# Fitting a nanobody to the RelE toxin

The surface this nanobody covers is a largely hydrophobic stretch of beta strands, bordered by a helix and several loops. It belongs to RelE, the toxin of the RelEB toxin-antitoxin system of Neorhizobium alkalisoli.

Target sequence: MQTVIQTSVFLAQSKRCGLSDDEIQEIVAVIAADPEGGALMAGTGGARKLRHAREGQGKSGGYRTIHYFGGGDIPVFALAIYGKNEKGNLSKS

Starting nanobody: QVQLQESGGGLVQAGGSLRLSCAASGSTFIDNLYGWYRQAPGKEREFVAGIYNPINTFYADSVKGRFTISRDNDTVYLQMNSLKPEDTAVYYCAARVVSGEGPPYVAAYWGQGTQVTVSS

Modelled complex:
């Protein structure tokens, strides 16, 4: 399990998605447990896209994260998080 | 696109010090992950030190307490103290940039490398 650093972009996007602290911690724990998980994004030197289900809300689709894994000695970076087609849900509050 | 140029390598006796510099040009990204890597003959390139933002620094165990990474604007430094012969390698600067606008995008850039040789 590796350290995960949450970037400023990731933090801002998490708030826009309306995620609770507990939900963010669960997402970060999934990334930390399997840094090589998800789909490798070509040309990025180790960035990966991963889907996350959102529980307790009845939503399907959930969220996607982009994280960077550059090797065992480097912290994992949570780079971005966004919901599929959920921009309207966050902007109207 | 980002271009990286290392400087400051050279020959030094064991116990000595060197300071490497990495000048980044063409960067419009302020949220960059910078790092130093090294490759000795016959070995794979290995991570040395990284910096994210002014305060997030991290190091390979083999260099902790001896090396210090820092950043001033678009110049990244590696202060190497108490050098040992096993630190002999070509040292590379790397940058990973993340677009904050539009669809997220990550790109990696590397410098040409600078030789560090530590004699006993």
């Amino acid at each position: 399990m590796q350290t995960v650093i949450q970037t400023s972009v990731f933090l801002a996007q998490s708030k826009r998605c309306g995620l609770s602290d507990d939900e963010i911690q669960e997402i970060v724990a999934v990334i930390a447990a399997d840094p090589e998980g998800g789909a490798l994004m070509a040309g990025t030197g180790g960035a990966r896209k991963l889907r996350h289900a959102r529980e307790g809300q009845g939503k399907s689709g959930g969220y996607r994260t982009i994280h960077y894994f550059g090797g065992g000695d480097i912290p994992v970076f949570a780079l971005a998080i966004y919901g599929k087609n959920e921009k309207g849900n966050l902007s109207k509050s | 696109q980002v271009q990286l140029q290392e400087s400051g390598g050279g020959l030094v006796q064991a116990g000595g010090s060197l300071r490497l510099s990495c000048a980044a040009s063409g960067s419009t990204f302020i949220d960059n992950l910078y790092g130093w890597y090294r490759q000795a003959p016959g070995k794979e390139r290995e991570f040395v030190a990284g910096i994210y933002n002014p305060i997030n620094t991290f190091y390979a165990d083999s260099v902790k307490g001896r090396f210090t990474i820092s950043r001033d604007n678009d110049t990244v430094y590696l202060q190497m103290n108490s050098l040992k012969p096993e630190d002999t390698a070509v040292y590379y600067c790397a940058a990973r940039v993340v677009s904050g606008e539009g669809p997220p995008y990550v790109a990696a850039y590397w410098g040409q490398g600078t030789q560090v040789t530590v004699s006993s």

The structures are computed, and every binding outcome is a prediction drawn from a modeled interface, not a measurement. Numbering runs sequentially along each chain, without an antibody scheme. Each step makes one or two replacements in the template, the best binder so far.

## The strands and the start of the helix

The first step is V106T, in CDR3, where the binder's valine rests against target T44 and A47. This binder is predicted to bind more weakly than the template, and it has no reliable pose. Threonine has nearly valine's shape, so its hydroxyl is probably unwelcome here.

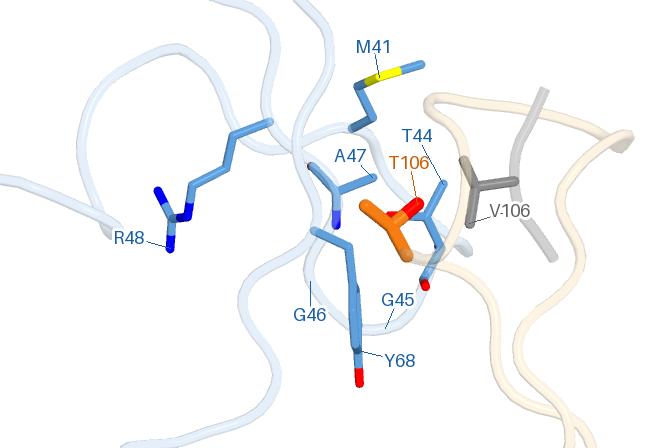
V106T laid onto the template's pose near target T44 and A47, with the old side chain gray, the new one orange and target residues blue. Throughout, dashed lines are the polar contacts of just the one model drawn; a bond that most other predictions lack is treated as absent in the text.

F58L changes a CDR2 ring that lies on target P75 and F77. Predicted binding deteriorates, and the model cannot place the binder with confidence. Leucine is still hydrophobic but may lack the broad face this patch needs.

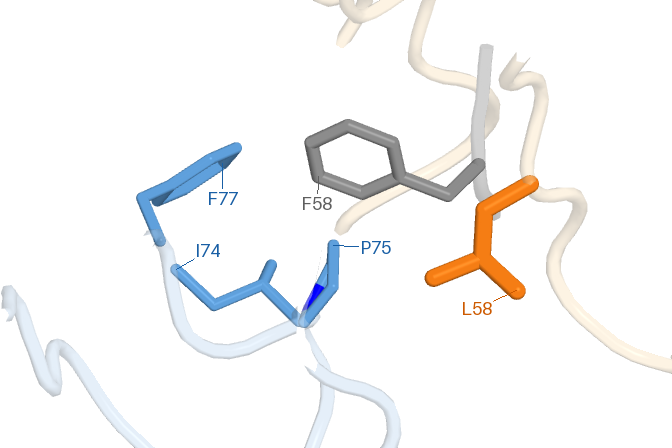
F58L beside target I74, P75 and F77.

D31S, in CDR1, replaces an aspartate that hydrogen bonds to target S8. The complex is predicted to be far weaker, with no dependable pose. Serine is shorter and uncharged, and likely a poor stand-in for the carboxylate.

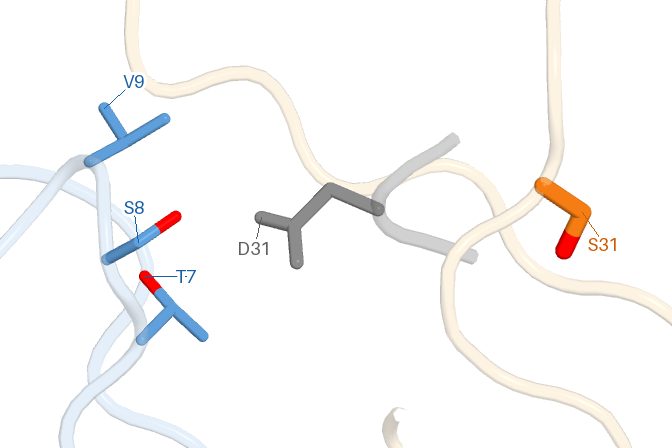
D31S laid onto the template's pose by target T7, S8 and V9.

R96L replaces a CDR3 arginine that both hydrogen bonds to target Y68 and leans on it. This binder is expected to bind more strongly and becomes the template. Leucine keeps the packing without the hydrogen bond, the pose shifts, and binder A108 reaches target T44. A compact, nonpolar side chain may suit this surface better than a long, charged one.

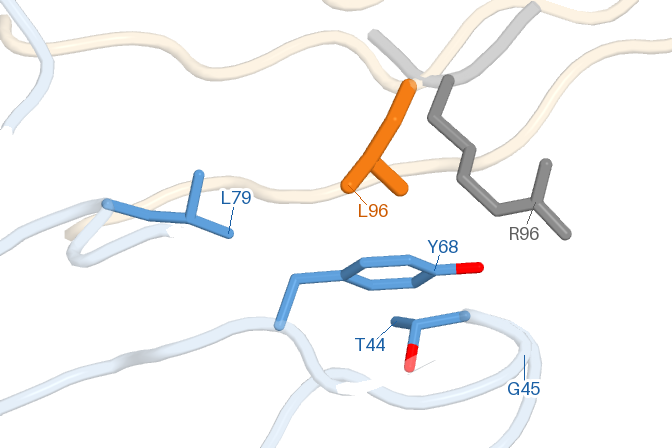
R96L among target T44, Y68 and L79.

## The helix and the neighboring L79

Next is D31N+V98T. In the shifted pose, binder D31 hydrogen bonds to target S8 and the backbone of S8 and V9, while binder V98 touches target L79. Modeled binding deteriorates. N31 keeps a bond to S8 but loses the backbone bonds, and T98 touches V9 and L79. The lost bonds are a plausible cause, though either replacement could contribute.

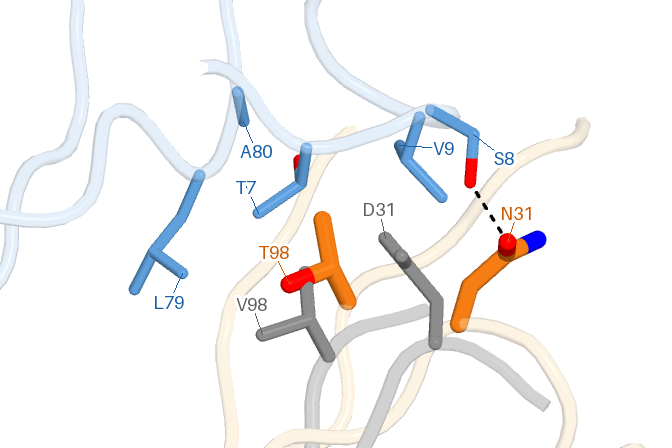
D31N+V98T with target S8, V9 and L79.

V98S changes the binder's valine against target L79 on its own. The predicted complex is weaker. Serine touches target V9 instead, and binder F47 and V106 lose target D73 and T44, respectively. A small polar group probably covers the leucine poorly.

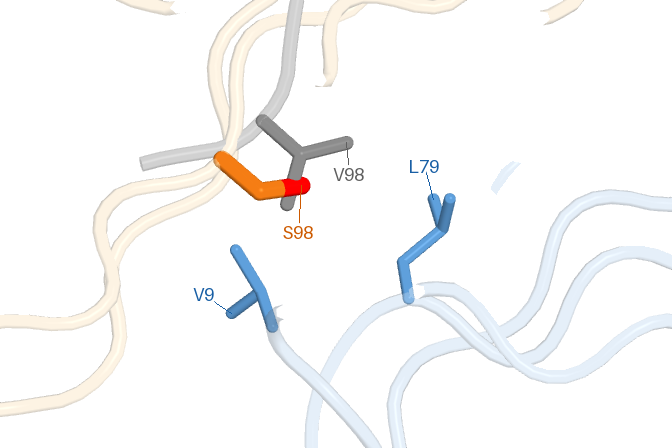
V98S near target V9 and L79.

## Across the strands

V106M replaces a binder valine that now sits among target T44, I66 and L79. This binder is predicted to bind far more weakly, and its placement is uncertain. Together with the threonine result, this suggests a pocket selective for shape as well as hydrophobicity.

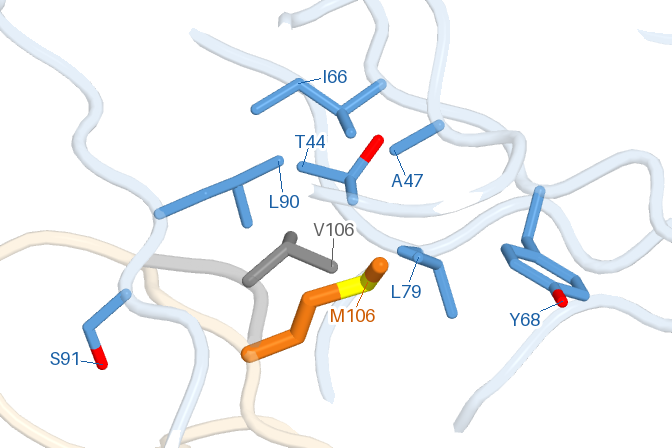
V106M among target T44, A47, I66 and L79.

Y52T+N56L alters CDR2. Binder Y52 lies across target I5, T7 and F77 and hydrogen bonds to the S8 backbone, while binder N56 touches I5. Predicted binding deteriorates sharply, and no trustworthy pose emerges. Losing the well-connected tyrosine is a likely cause, but the replacements are not separated.

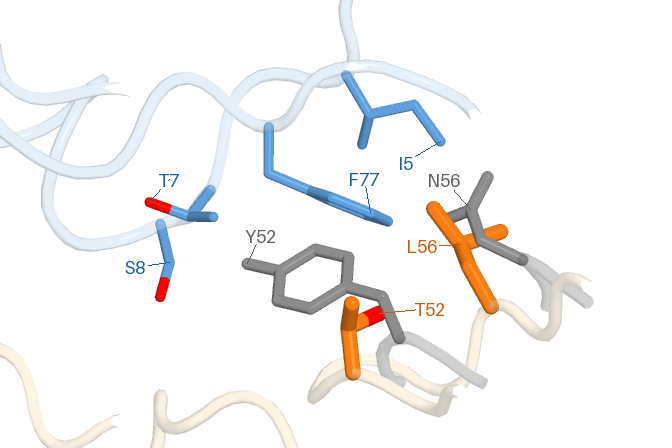
Y52T+N56L facing target I5, T7, S8 and F77.

P104N removes a CDR3 proline that rests on target Y82. The modeled complex is weaker. Asparagine finds no steady partner, although binder Y105 picks up Y82 and other contacts rearrange. Proline may supply both nonpolar surface and a helpful stiffness in the loop.

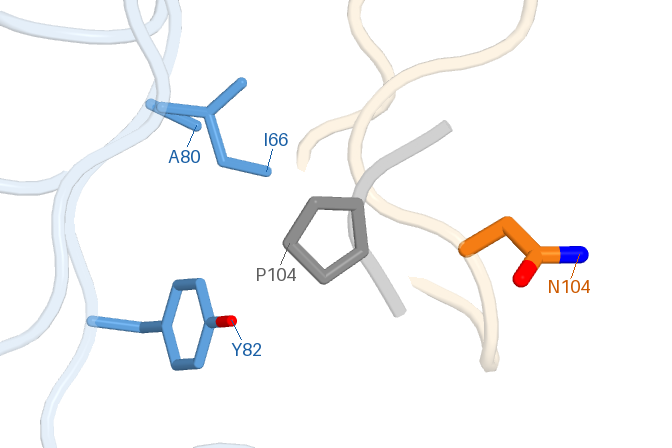
P104N near target I66, A80 and Y82.

F58V replaces the binder ring covering target I74, P75 and F77. This binder is expected to bind far more weakly, without a credible pose. Valine is smaller than leucine and fares worse, though on a different template, which fits a need for broad coverage.

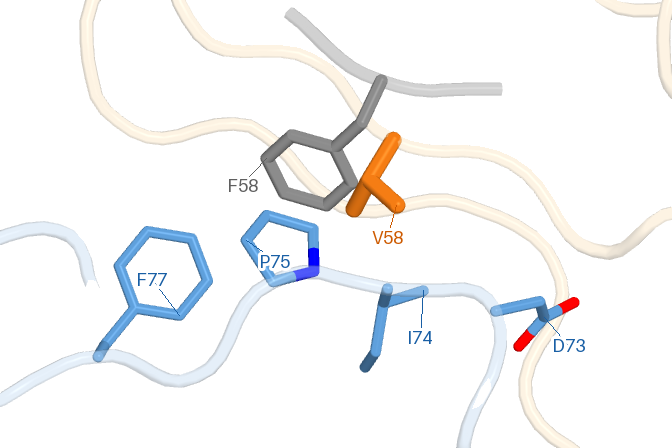
F58V beside target I74, P75 and F77.

Y52L+V98I changes the binder's tyrosine on target I5, T7, S8 and F77 and its valine on target L79. Computed binding deteriorates. L52 keeps T7 and F77 but loses I5 and the backbone bond, while I98 touches T7, V9 and L79. The added reach at 98 may not offset those losses, though its own effect is unknown.

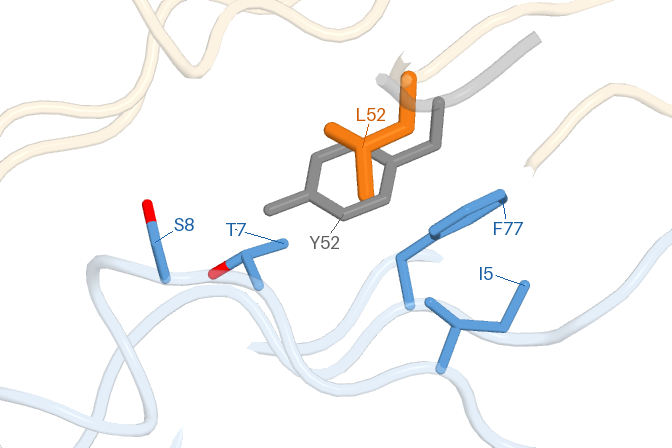
Y52L with target I5, T7, S8 and F77.

Y52H+P104M replaces that same tyrosine and the binder's proline on target Y82. The complex is predicted to be weaker. Histidine holds only target T7 and F77, and methionine trades Y82 for A80. Both give up contacts, so either could be responsible.

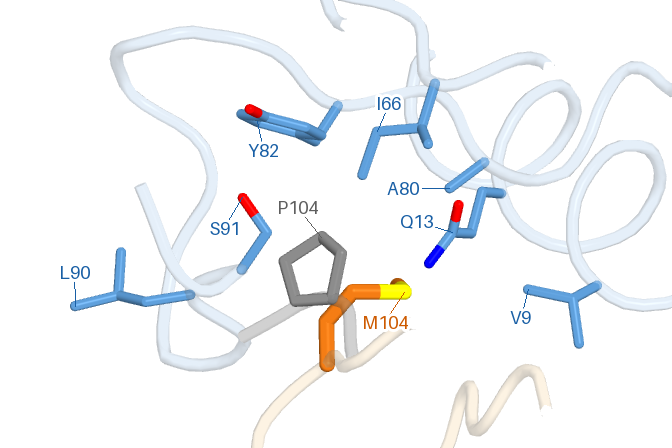
P104M near target I66, A80 and Y82.

## CDR1 at F77 and the helix

L33I swaps a binder leucine touching target F77 for its isomer. This binder is predicted to bind more strongly and is carried forward as the template. Isoleucine also touches F77, so the contacts do not explain the gain. Branching nearer the backbone might steady the fit.

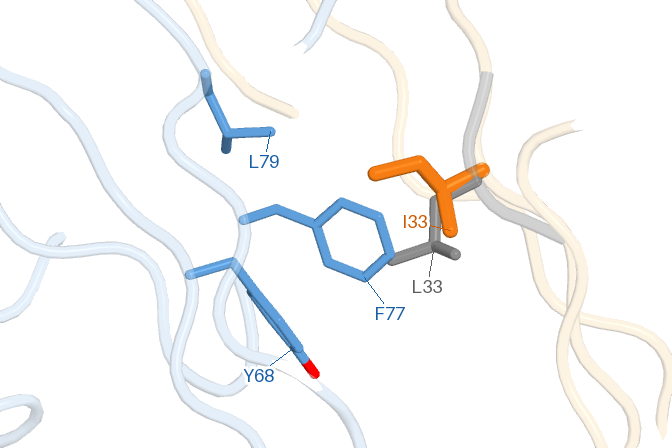
L33I near target Y68, F77 and L79.

D31Y replaces a binder aspartate that now hydrogen bonds to target T7 and S8 and the backbone of S8 and V9. Predicted binding deteriorates greatly. Tyrosine lies against S8 and V9 but makes none of those bonds. The first turn of a helix exposes backbone NH groups, and a carboxylate probably caps them better than serine, asparagine or tyrosine can.

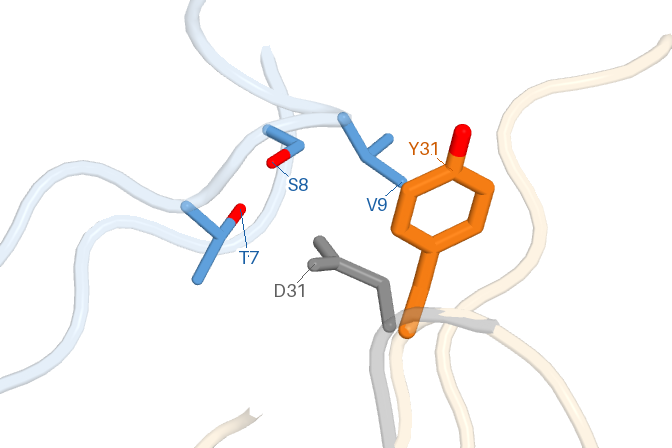
D31Y at target T7, S8 and V9.

## The CDR3 rim and pocket

G102D+Y105D changes two binder residues that have no steady target contact. The modeled complex is tighter, and this binder becomes the template. D102 only grazes target Y82 and D105 grazes target M41, while binder P103 now rests on Y82. The pair may favor a better loop shape or complement the target's overall positive charge, but neither replacement can be credited alone.

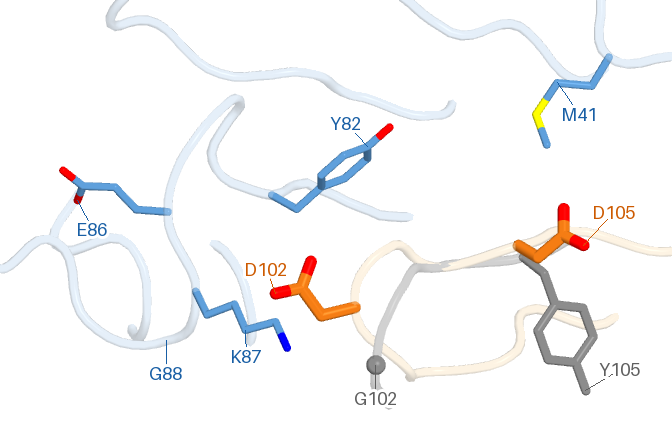
G102D+Y105D near target M41, Y82 and K87.

I33L+V106N restores the binder's leucine against target F77 and replaces its valine among target M41, A47, I66 and L79. This binder is expected to bind far more weakly, with its pose unresolved. Burying an amide among nonpolar groups is probably costly, but the step also undoes an earlier gain.

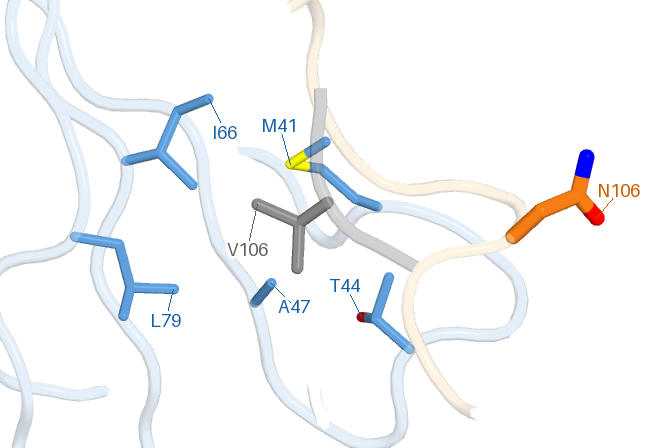
V106N laid onto the template's pose among target M41, A47, I66 and L79.

## The first strand and the outer loops

Y52Q changes only the binder tyrosine that spans target I5, T7 and F77 and bonds to the S8 backbone. Predicted binding deteriorates steeply. Glutamine just brushes T7 and S8, and binder D31 loses its bonds to T7 and the S8 backbone. The ring seems to support its neighbor's contacts as well as its own.

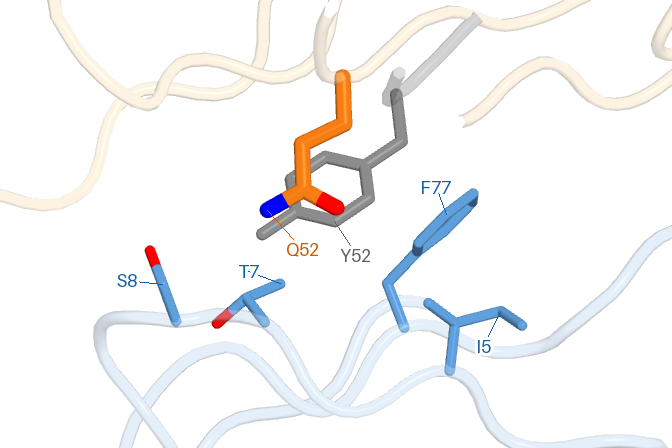
Y52Q facing target I5, T7, S8 and F77.

F29T+G100E changes binder residues in CDR1 and CDR3, neither in steady contact with the target. The predicted complex is about as tight as before, and the template stays. The new residues find no lasting partners either, which likely explains the indifference.

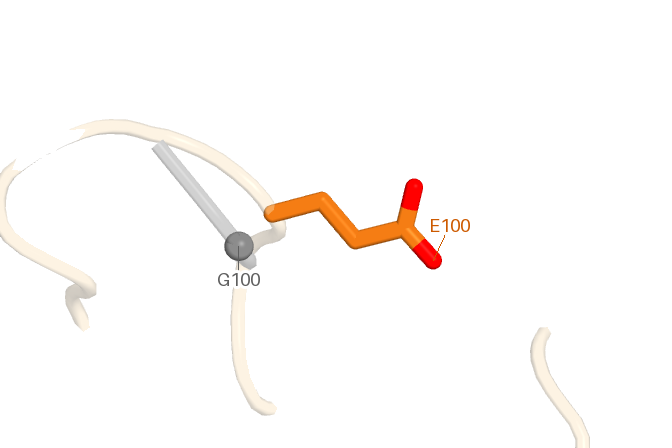
G100E, with no target residue close enough to be drawn.

Y52H, now alone, replaces the binder's tyrosine on target I5, T7, S8 and F77. This binder is predicted to bind more weakly than the template. Histidine keeps T7 and F77 but loses I5 and the backbone bond, and binder N56 also leaves I5. Its smaller ring appears to do only part of tyrosine's job.

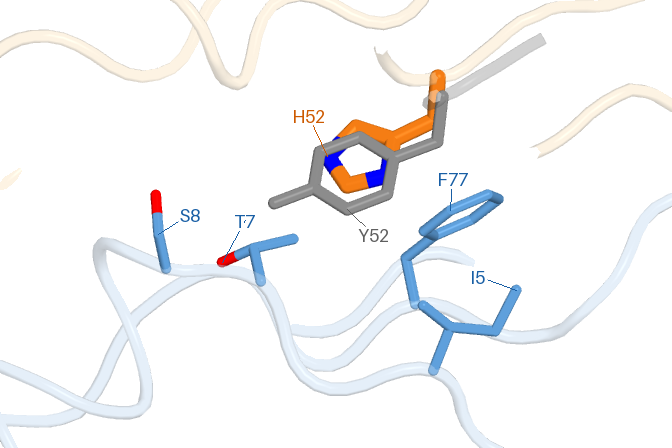
Y52H with target I5, T7, S8 and F77.

## What this surface asks of a binder

The best design carries L33I+R96L+G102D+Y105D. It is predicted to bind far more strongly than the starting nanobody, and its interface is modeled with confidence.

Final nanobody: QVQLQESGGGLVQAGGSLRLSCAASGSTFIDNIYGWYRQAPGKEREFVAGIYNPINTFYADSVKGRFTISRDNDTVYLQMNSLKPEDTAVYYCAALVVSGEDPPDVAAYWGQGTQVTVSS

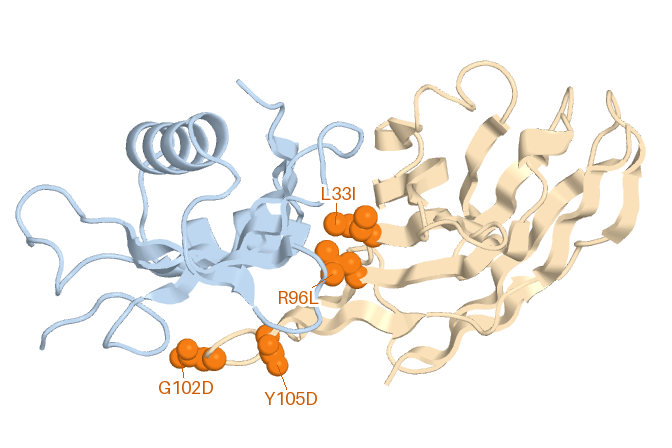
The whole final complex, with the target pale blue, the binder pale orange and side chains that differ from the start as orange spheres.

The predictions favor a polar anchor beside a well-fitted hydrophobic face. The anchor is the binder's aspartate at 31, bonding to target T7, S8 and V9 where the helix begins. Next to it, they favor tyrosine at binder position 52, bridging target I5, T7 and F77, and phenylalanine at 58, covering target I74, P75 and F77.

Across the strands, the preferred binder residues are compact and nonpolar: isoleucine at 33 on target F77, leucine at 96 on Y68, valine at 98 on L79, and valine at 106 among M41, A47, I66 and L79. Proline at binder position 104 suits target I66, A80 and Y82. At the binder's rim, aspartates at 102 and 105 are favored as a pair, while 29 and 100 appear tolerant.

The predictions argue against giving up the carboxylate at 31, shrinking the rings at 52 and 58, putting polar side chains at 98, 104 or 106, or lengthening 106. Here, a replacement that stays hydrophobic still has to match the shape of the target beneath it.